Biochemist: The target is an ArnR1-like winged helix-turn-helix domain-containing protein from a Nitrosopumilales archaeon.

Target sequence: MLSIILKVVSEGGATQTDIMYKASMNFRLMKKYMSFLSKNGLLIKEGASYRITDKGVYFLQIYDQLNEMI

Starting minibinder: NNNEEKEEELGRLLDEVLRLIPKGTSDPEALLAFIKKLRKRANPDQRKRLDAAEKLVKKSGDEVSPDALAKVFKVFFDVVTELIEEEIANN

Predicted starting complex, target first:
Amino acid sequence: MLSIILKVVSEGGATQTDIMYKASMNFRLMKKYMSFLSKNGLLIKEGASYRITDKGVYFLQIYDQLNEMI
Amino acid sequence: NNNEEKEEELGRLLDEVLRLIPKGTSDPEALLAFIKKLRKRANPDQRKRLDAAEKLVKKSGDEVSPDALAKVFKVFFDVVTELIEEEIANN
Repeated sequence: MLSIILKVVSEGGATQTDIMYKASMNFRLMKKYMSFLSKNGLLIKEGASYRITDKGVYFLQIYDQLNEMI
Repeated sequence: NNNEEKEEELGRLLDEVLRLIPKGTSDPEALLAFIKKLRKRANPDQRKRLDAAEKLVKKSGDEVSPDALAKVFKVFFDVVTELIEEEIANN
């Protein structure tokens, strides 16, 4: 779930609605994920949209590496 | 307050796994220490996977082999992300 949200945002800034739709989650759950990711520096909220940080990109790189080792 | 403390702990675990994996940390003592941290919060299924990872680490002498390390890191990343998702879903 964390990687799905970060991938959506990394594709070019995302709104909460975009994230809810693409990750198939309700508003309450989406807000909790966004709060966690923002507090831990993986996303930055910019107005109505979110942008991925360098730490968020780093998380995705590790995720991709570990799944390529299947 | 309890939720904030748990969330902060999970954030620190995330930071540690994001540090351990890229460095290719193969030191058995460092890996076993992180397994111990994760076991404290793990459910039975997560503990089973951590026990398997522990066996791989202990089977290695001075250094964990690249193949074993990959399996250990996969367990670390999966368990950390599962703990975060469980905390978010339950609170």

Structural biologist: All the structures are computed, and every effect reflects a prediction model's assessment of the interface, not a measurement.

Biochemist: The first round swaps L14M+K74W into the binder. What do the old residues touch?

Structural biologist: L14, in helix 1, rests on target F36 and F59, while K74, in helix 4, grazes target L66 and N67. The pair ranks worse, so the starting design remains our template. M14 adds target N40 and L42, and W74 lies against L66, N67 and I70, but binder T81 loses its contacts. The longer or bulkier side chains may shift how the helices sit.

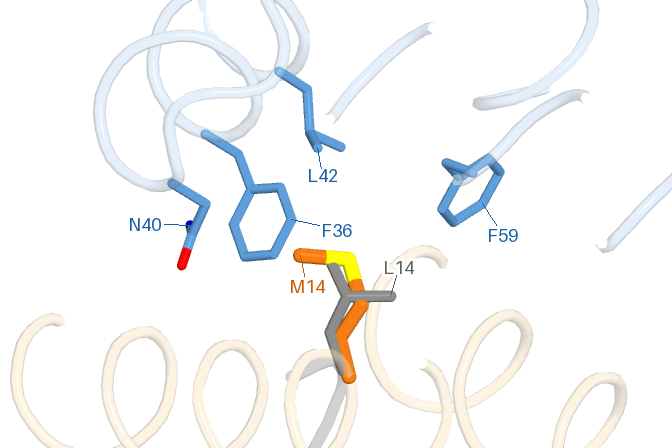
L14M beside target F36, N40, L42 and F59, with the old side chain gray, the new one orange and target residues blue. These views use one predicted model apiece and draw its polar contacts as dashes; only those that persist from model to model count as bonds in the text.

Biochemist: What about D78F+A89E, both in helix 4?

Structural biologist: D78 has no lasting partner, and A89 only brushes target L29. The predicted effect is positive, and this becomes the template. F78 covers target Y63, L66 and N67, while E89 reaches L29 and hydrogen-bonds to Y33. Binder K74 also gains a hydrogen bond to the target's M69 backbone. Both swaps plausibly fill unused surface, though their shares can't be separated.

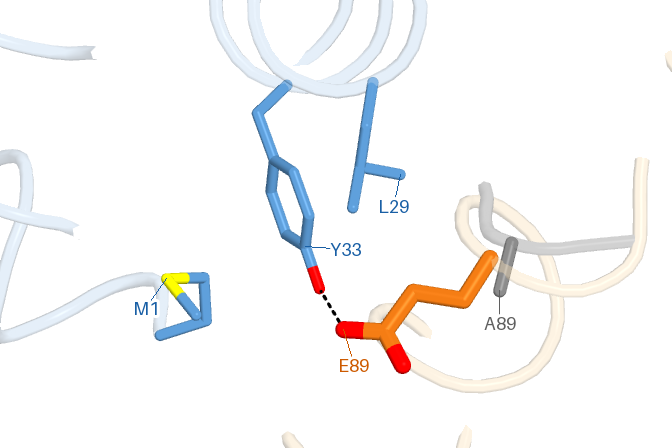
A89E with target M1, L29 and Y33.

Biochemist: And F78V+N91L?

Structural biologist: F78 has that patch around target Y63, and the binder's terminal N91 makes a backbone hydrogen bond to target K32. This ranks worse. Neither replacement holds on to the target, and binder K74 loses its hydrogen bond. Valine is probably too short, although N91L may contribute.

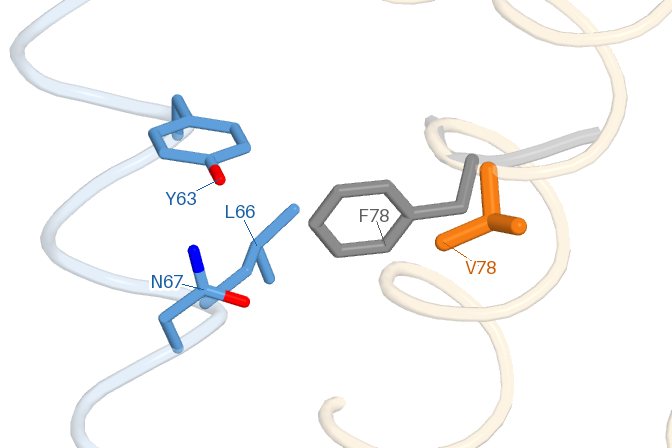
F78V with target Y63, L66 and N67.

Biochemist: What does E7L do in helix 1?

Structural biologist: In the current template, E7 only skims target F36. The swap ranks better and is carried forward. L7 settles against F36, and a hydrocarbon side chain likely suits that aromatic face better than a carboxylate.

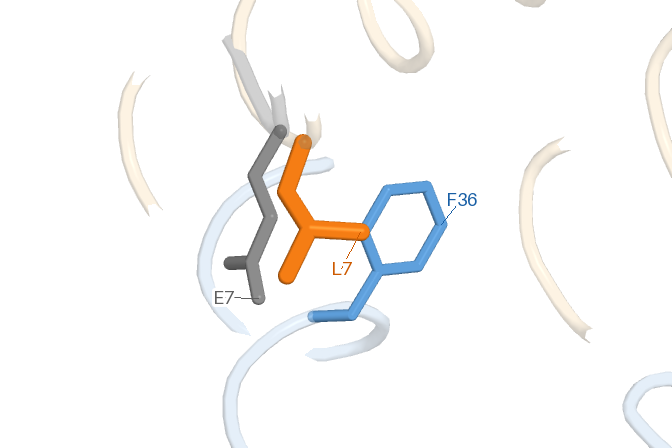
E7L with target F36.

Biochemist: Next is A70G, in helix 4.

Structural biologist: A70 touches target M69. The predicted effect is neutral, so we keep alanine. Glycine only grazes M69 and L66, which suggests the methyl group adds little.

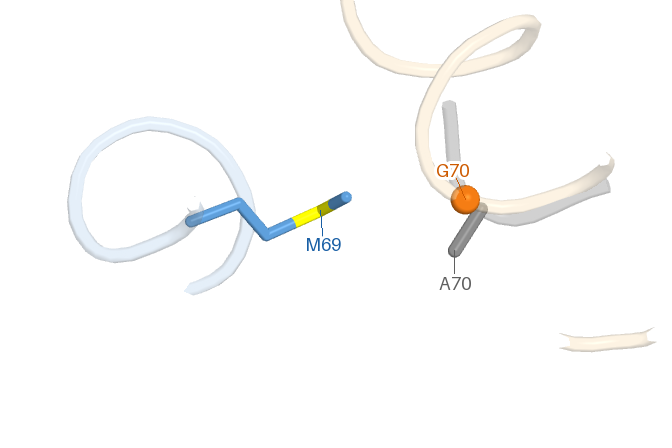
A70G with target M69.

Biochemist: How about shortening an acid with E85D?

Structural biologist: E85, in helix 4, hydrogen-bonds to the backbone of target M1 and L2, and lies against both and Y33. The ranking holds steady, as does the template. D85 gives up M1 and L2 but hydrogen-bonds to Y33, perhaps compensating.

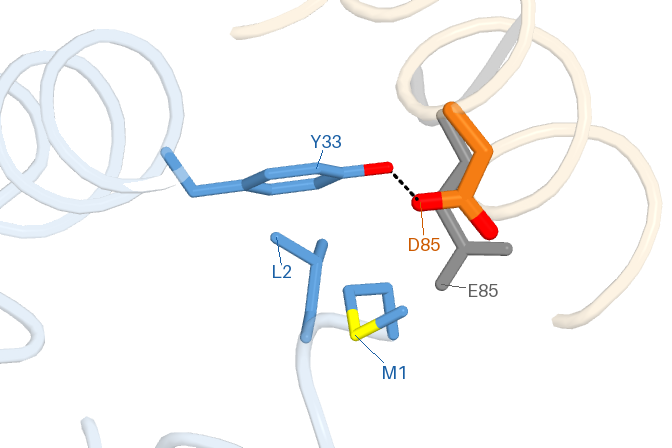
E85D with target M1, L2 and Y33.

Biochemist: What happens with the charged pair L18K+N91D?

Structural biologist: L18, in helix 1, leans on target Y58, and N91 has its backbone bond to target K32. The predicted effect is negative. Yet K18 touches Y58 and I62, and D91 adds a salt bridge to K32. Placing a charge against that hydrophobic patch may cost more than the bridge returns, but neither swap is tested alone.

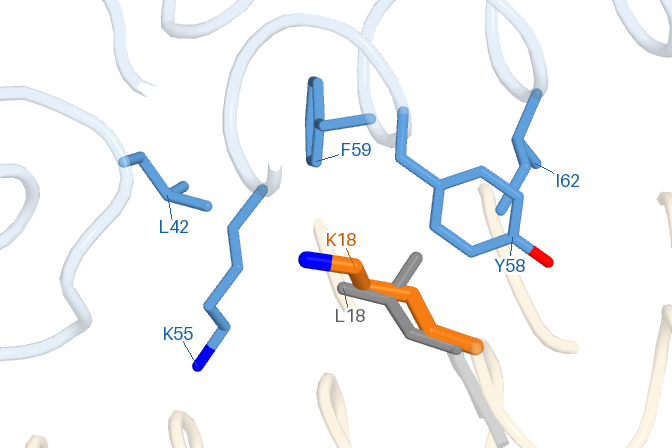
L18K with target L42, K55, Y58, F59 and I62.

Biochemist: And N3H+V80A?

Structural biologist: Neither N3 in helix 1 nor V80 in helix 4 consistently meets the target. The design ranks about the same and isn't adopted. The replacements stay clear too. Binder L14 slips off target F36, apparently at little cost.

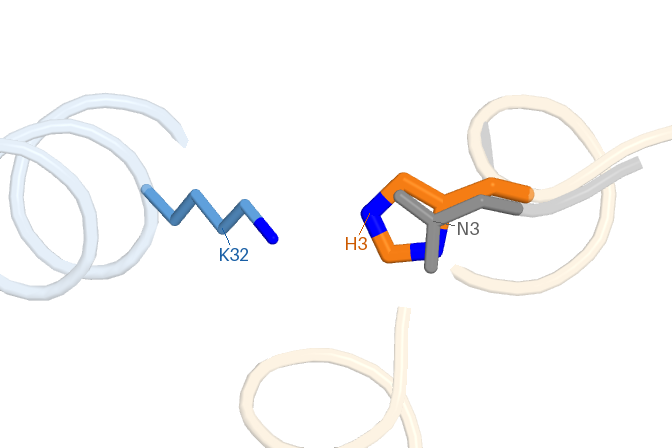
N3H with target K32.

Biochemist: What about F77V?

Structural biologist: F77, in helix 4, sits among target F59, I62, Y63 and L66. The ranking is essentially unchanged, and the template keeps phenylalanine. V77 retains only L66, so the contacts don't explain this tolerance. A well-connected residue isn't necessarily indispensable.

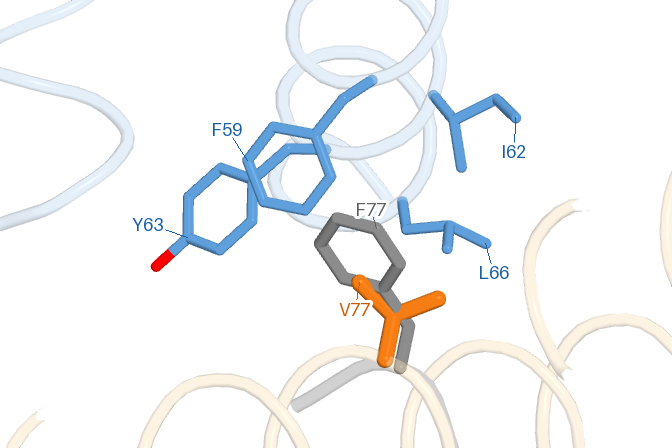
F77V with target F59, I62, Y63 and L66.

Biochemist: Then G11T+L18H, both in helix 1.

Structural biologist: G11 lightly brushes target F36 and N40, while L18 rests on Y58. This pair ranks worse. T11 meets target N40 and H18 meets Y58 and F59, but binder T81 and I84 both lose target L2. As with lysine, a polar residue at 18 may fit poorly, or threonine may nudge the helix aside.

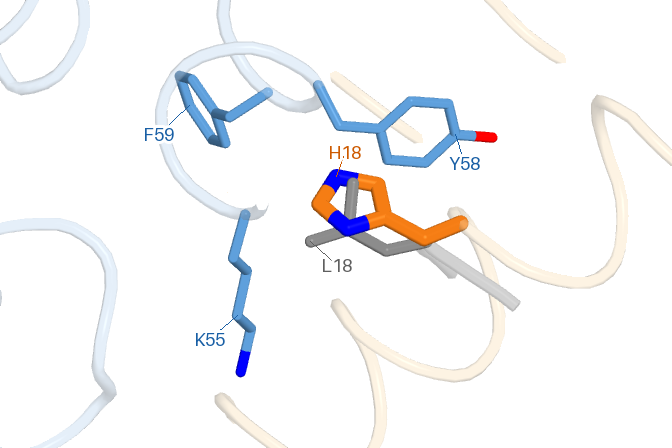
L18H with target K55, Y58 and F59.

Biochemist: How does P22E+T81V fare?

Structural biologist: P22, in helix 1, contacts target Y58, and T81, in helix 4, contacts target L2 and F59. The predicted effect is positive, giving a new template. E22 stays on Y58 and adds a hydrogen bond through its own backbone, while V81 keeps only F59. Replacing proline frees a backbone NH, and valine removes a hydroxyl from greasy surroundings. Either could account for the gain.

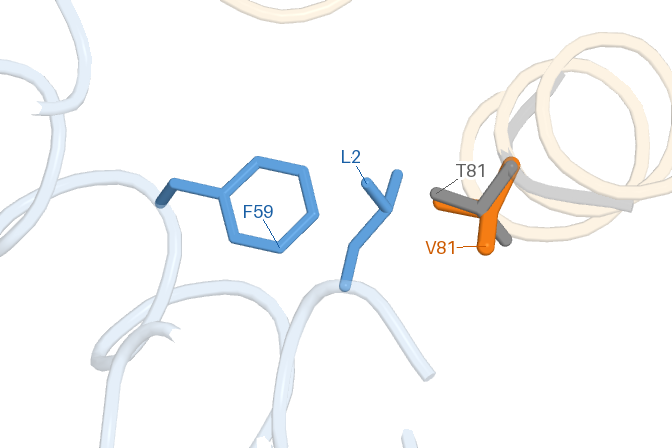
T81V with target L2 and F59.

Biochemist: What about F77Y+I88W in helix 4?

Structural biologist: F77 occupies the patch around target F59, and I88 lies against target K32, Y33 and F36, with a backbone bond to K32. This ranks far worse. Both replacements keep their neighbors, and Y77 hydrogen-bonds to the F59 backbone, but the bond at 88 disappears. Binder F78, E85 and E89 also lose contacts. Crowding is a likely cause, though I can't assign it to one swap.

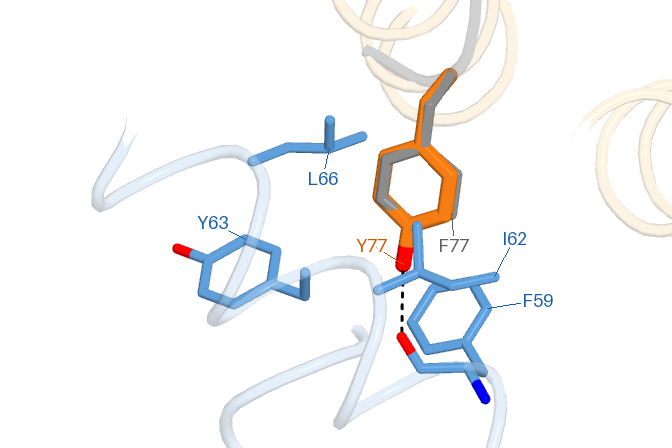
F77Y with target F59, I62, Y63 and L66.

Biochemist: And F73D+F78Y, in the same helix?

Structural biologist: F73 only skirts target L66, whereas F78 covers Y63, L66 and N67. The predicted effect is negative. Y78 hydrogen-bonds to the Y63 backbone but leaves N67, and binder K74 loses its bond to target M69. D73 remains peripheral. The hydroxyl may displace the ring, or aspartate may disturb the binder's own packing.

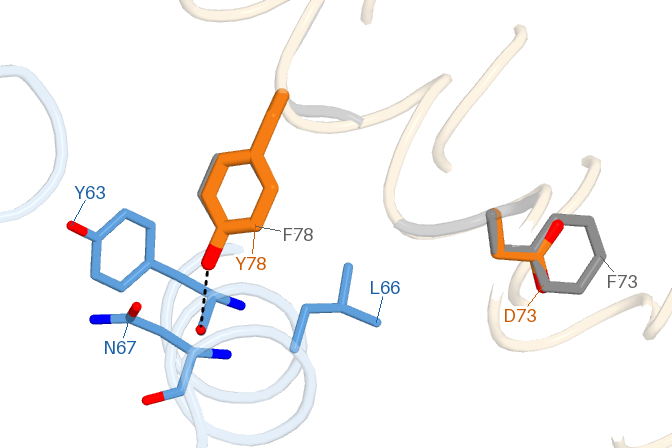
F78Y and F73D with target Y63, L66 and N67.

Biochemist: What does N3H+E22K change?

Structural biologist: N3 now grazes target K32, and E22 contacts target Y58, including the backbone bond. The result ranks level with the template, which stays. H3 has no stable partner, and K22 reproduces the Y58 contacts, so the charge at 22 seems unimportant.

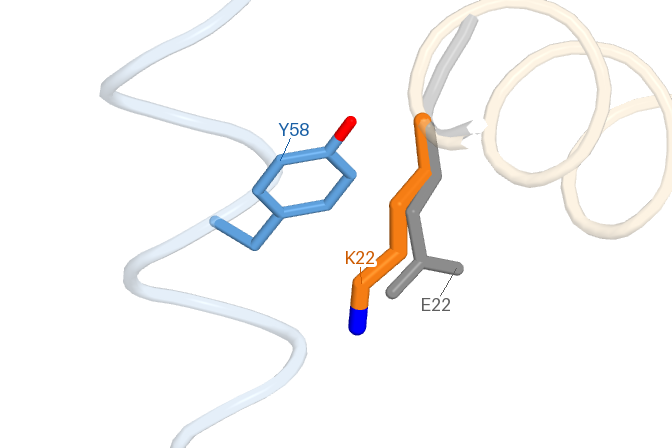
E22K with target Y58.

Biochemist: And F73Y alone?

Structural biologist: F73 has just that glancing contact with target L66. The predicted effect is negligible, and the swap is left out. Tyrosine is equally remote, so its hydroxyl probably has little to engage.

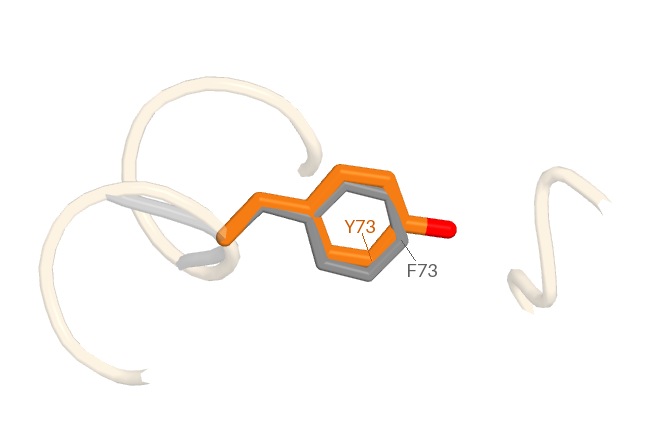
F73Y, with no target residue near enough to draw.

Biochemist: What about E22F+I84V?

Structural biologist: E22 sits at target Y58, and I84, in helix 4, touches target L2 and F36. It ranks about the same, with no change of template. Both replacements preserve those contacts. With acidic, basic and aromatic residues accepted at 22, the backbone there seems to matter more than the side chain.

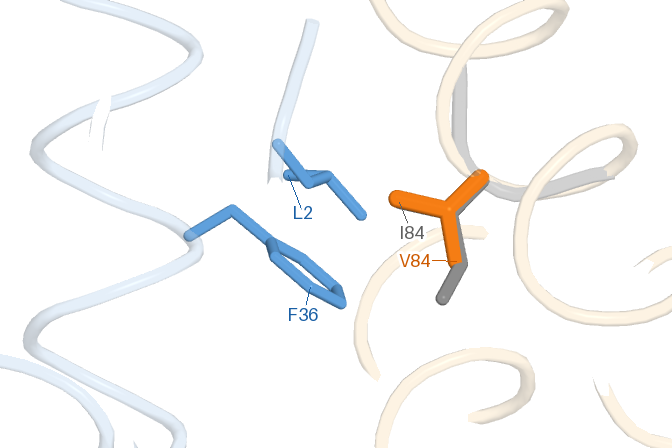
I84V with target L2 and F36.

Biochemist: Now E85I+E89S.

Structural biologist: E85 binds the backbone of target M1 and L2 and touches Y33, while E89 spans target L29 and Y33. Together the swaps rank worse. I85 scarcely reaches Y33, and S89 keeps a hydrogen bond to it but loses the packing. Unlike the tolerated aspartate, isoleucine offers no side-chain hydrogen bond, which may matter alongside serine's shorter reach.

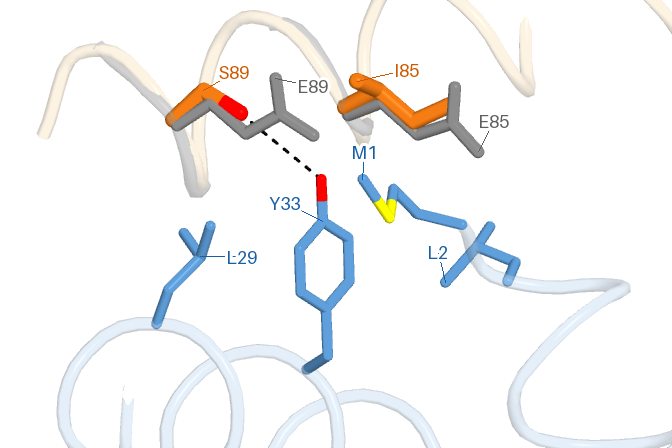
E85I and E89S with target M1, L2, L29 and Y33.

Biochemist: How about I84A?

Structural biologist: I84 lies between target L2 and F36. The predicted effect is neutral, so isoleucine stays. Alanine retains F36 and loses L2, suggesting that bulk here is optional.

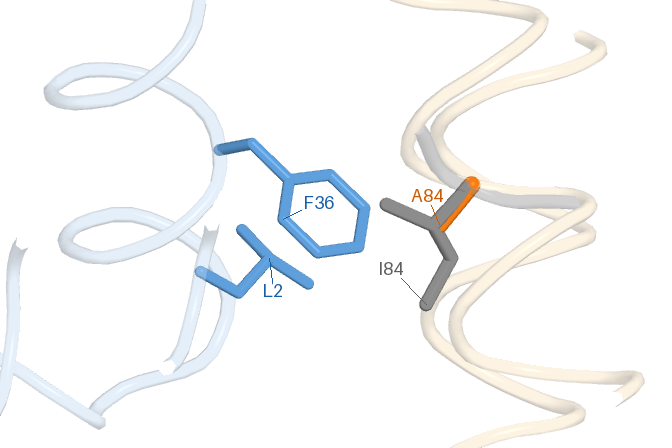
I84A with target L2 and F36.

Biochemist: And A70G+F73Y together?

Structural biologist: A70 meets target M69, and F73 brushes target L66. The ranking hardly moves, and the template stands. Both replacements make only faint contact, as they do separately, consistent with this edge contributing little.

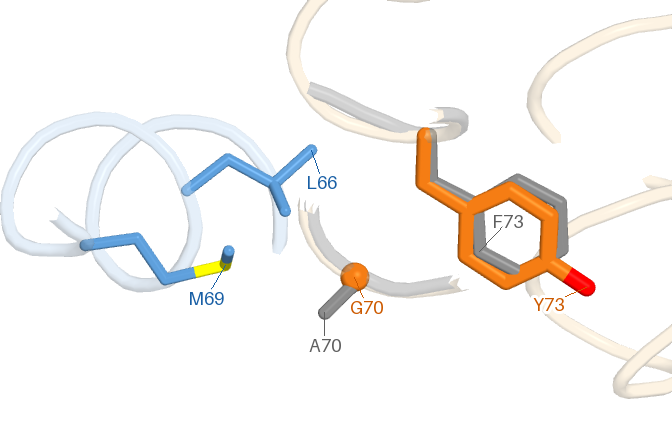
A70G and F73Y with target L66 and M69.

Biochemist: Which design is best overall?

Structural biologist: The one carrying E7L+P22E+D78F+T81V+A89E. It ranks far better than the start, and its predicted interface is confident.

Final sequence: NNNEEKLEELGRLLDEVLRLIEKGTSDPEALLAFIKKLRKRANPDQRKRLDAAEKLVKKSGDEVSPDALAKVFKVFFFVVVELIEEEIENN

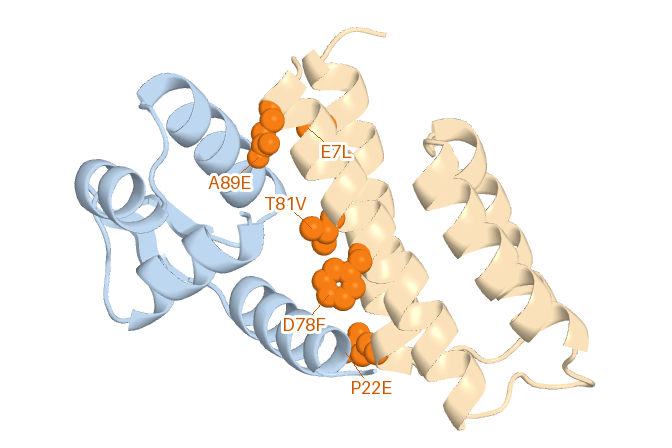
The final complex, with the target pale blue, the binder pale orange and side chains that differ from the start as orange spheres.

Biochemist: So what does this target want from a binder?

Structural biologist: The predictions favor two helices laying nonpolar side chains over its hydrophobic face. Binder L7, the one gain isolated by a single swap, joins L14 and I88 on target F36. L18 covers target Y58, F77 and V81 meet F59, and F78 reaches Y63, L66 and N67. Around that core, they favor a non-proline residue at 22, an acid at 85 and glutamate at 89 near target Y33. Binder E4 and D15 form modelled salt bridges with target K39 and K55, though neither is varied.

Binder positions 3, 70, 80 and 84 tolerate the changes tried, as do valine at 77 and tyrosine at 73. The predictions disfavor designs with polar residues at 18, valine or tyrosine at 78, added bulk at 77 and 88 together, or both glutamates near Y33 removed. Those warnings come from paired swaps, so individual blame is uncertain. Extra contacts or hydrogen bonds alone don't ensure better predicted binding, especially when neighboring contacts are lost.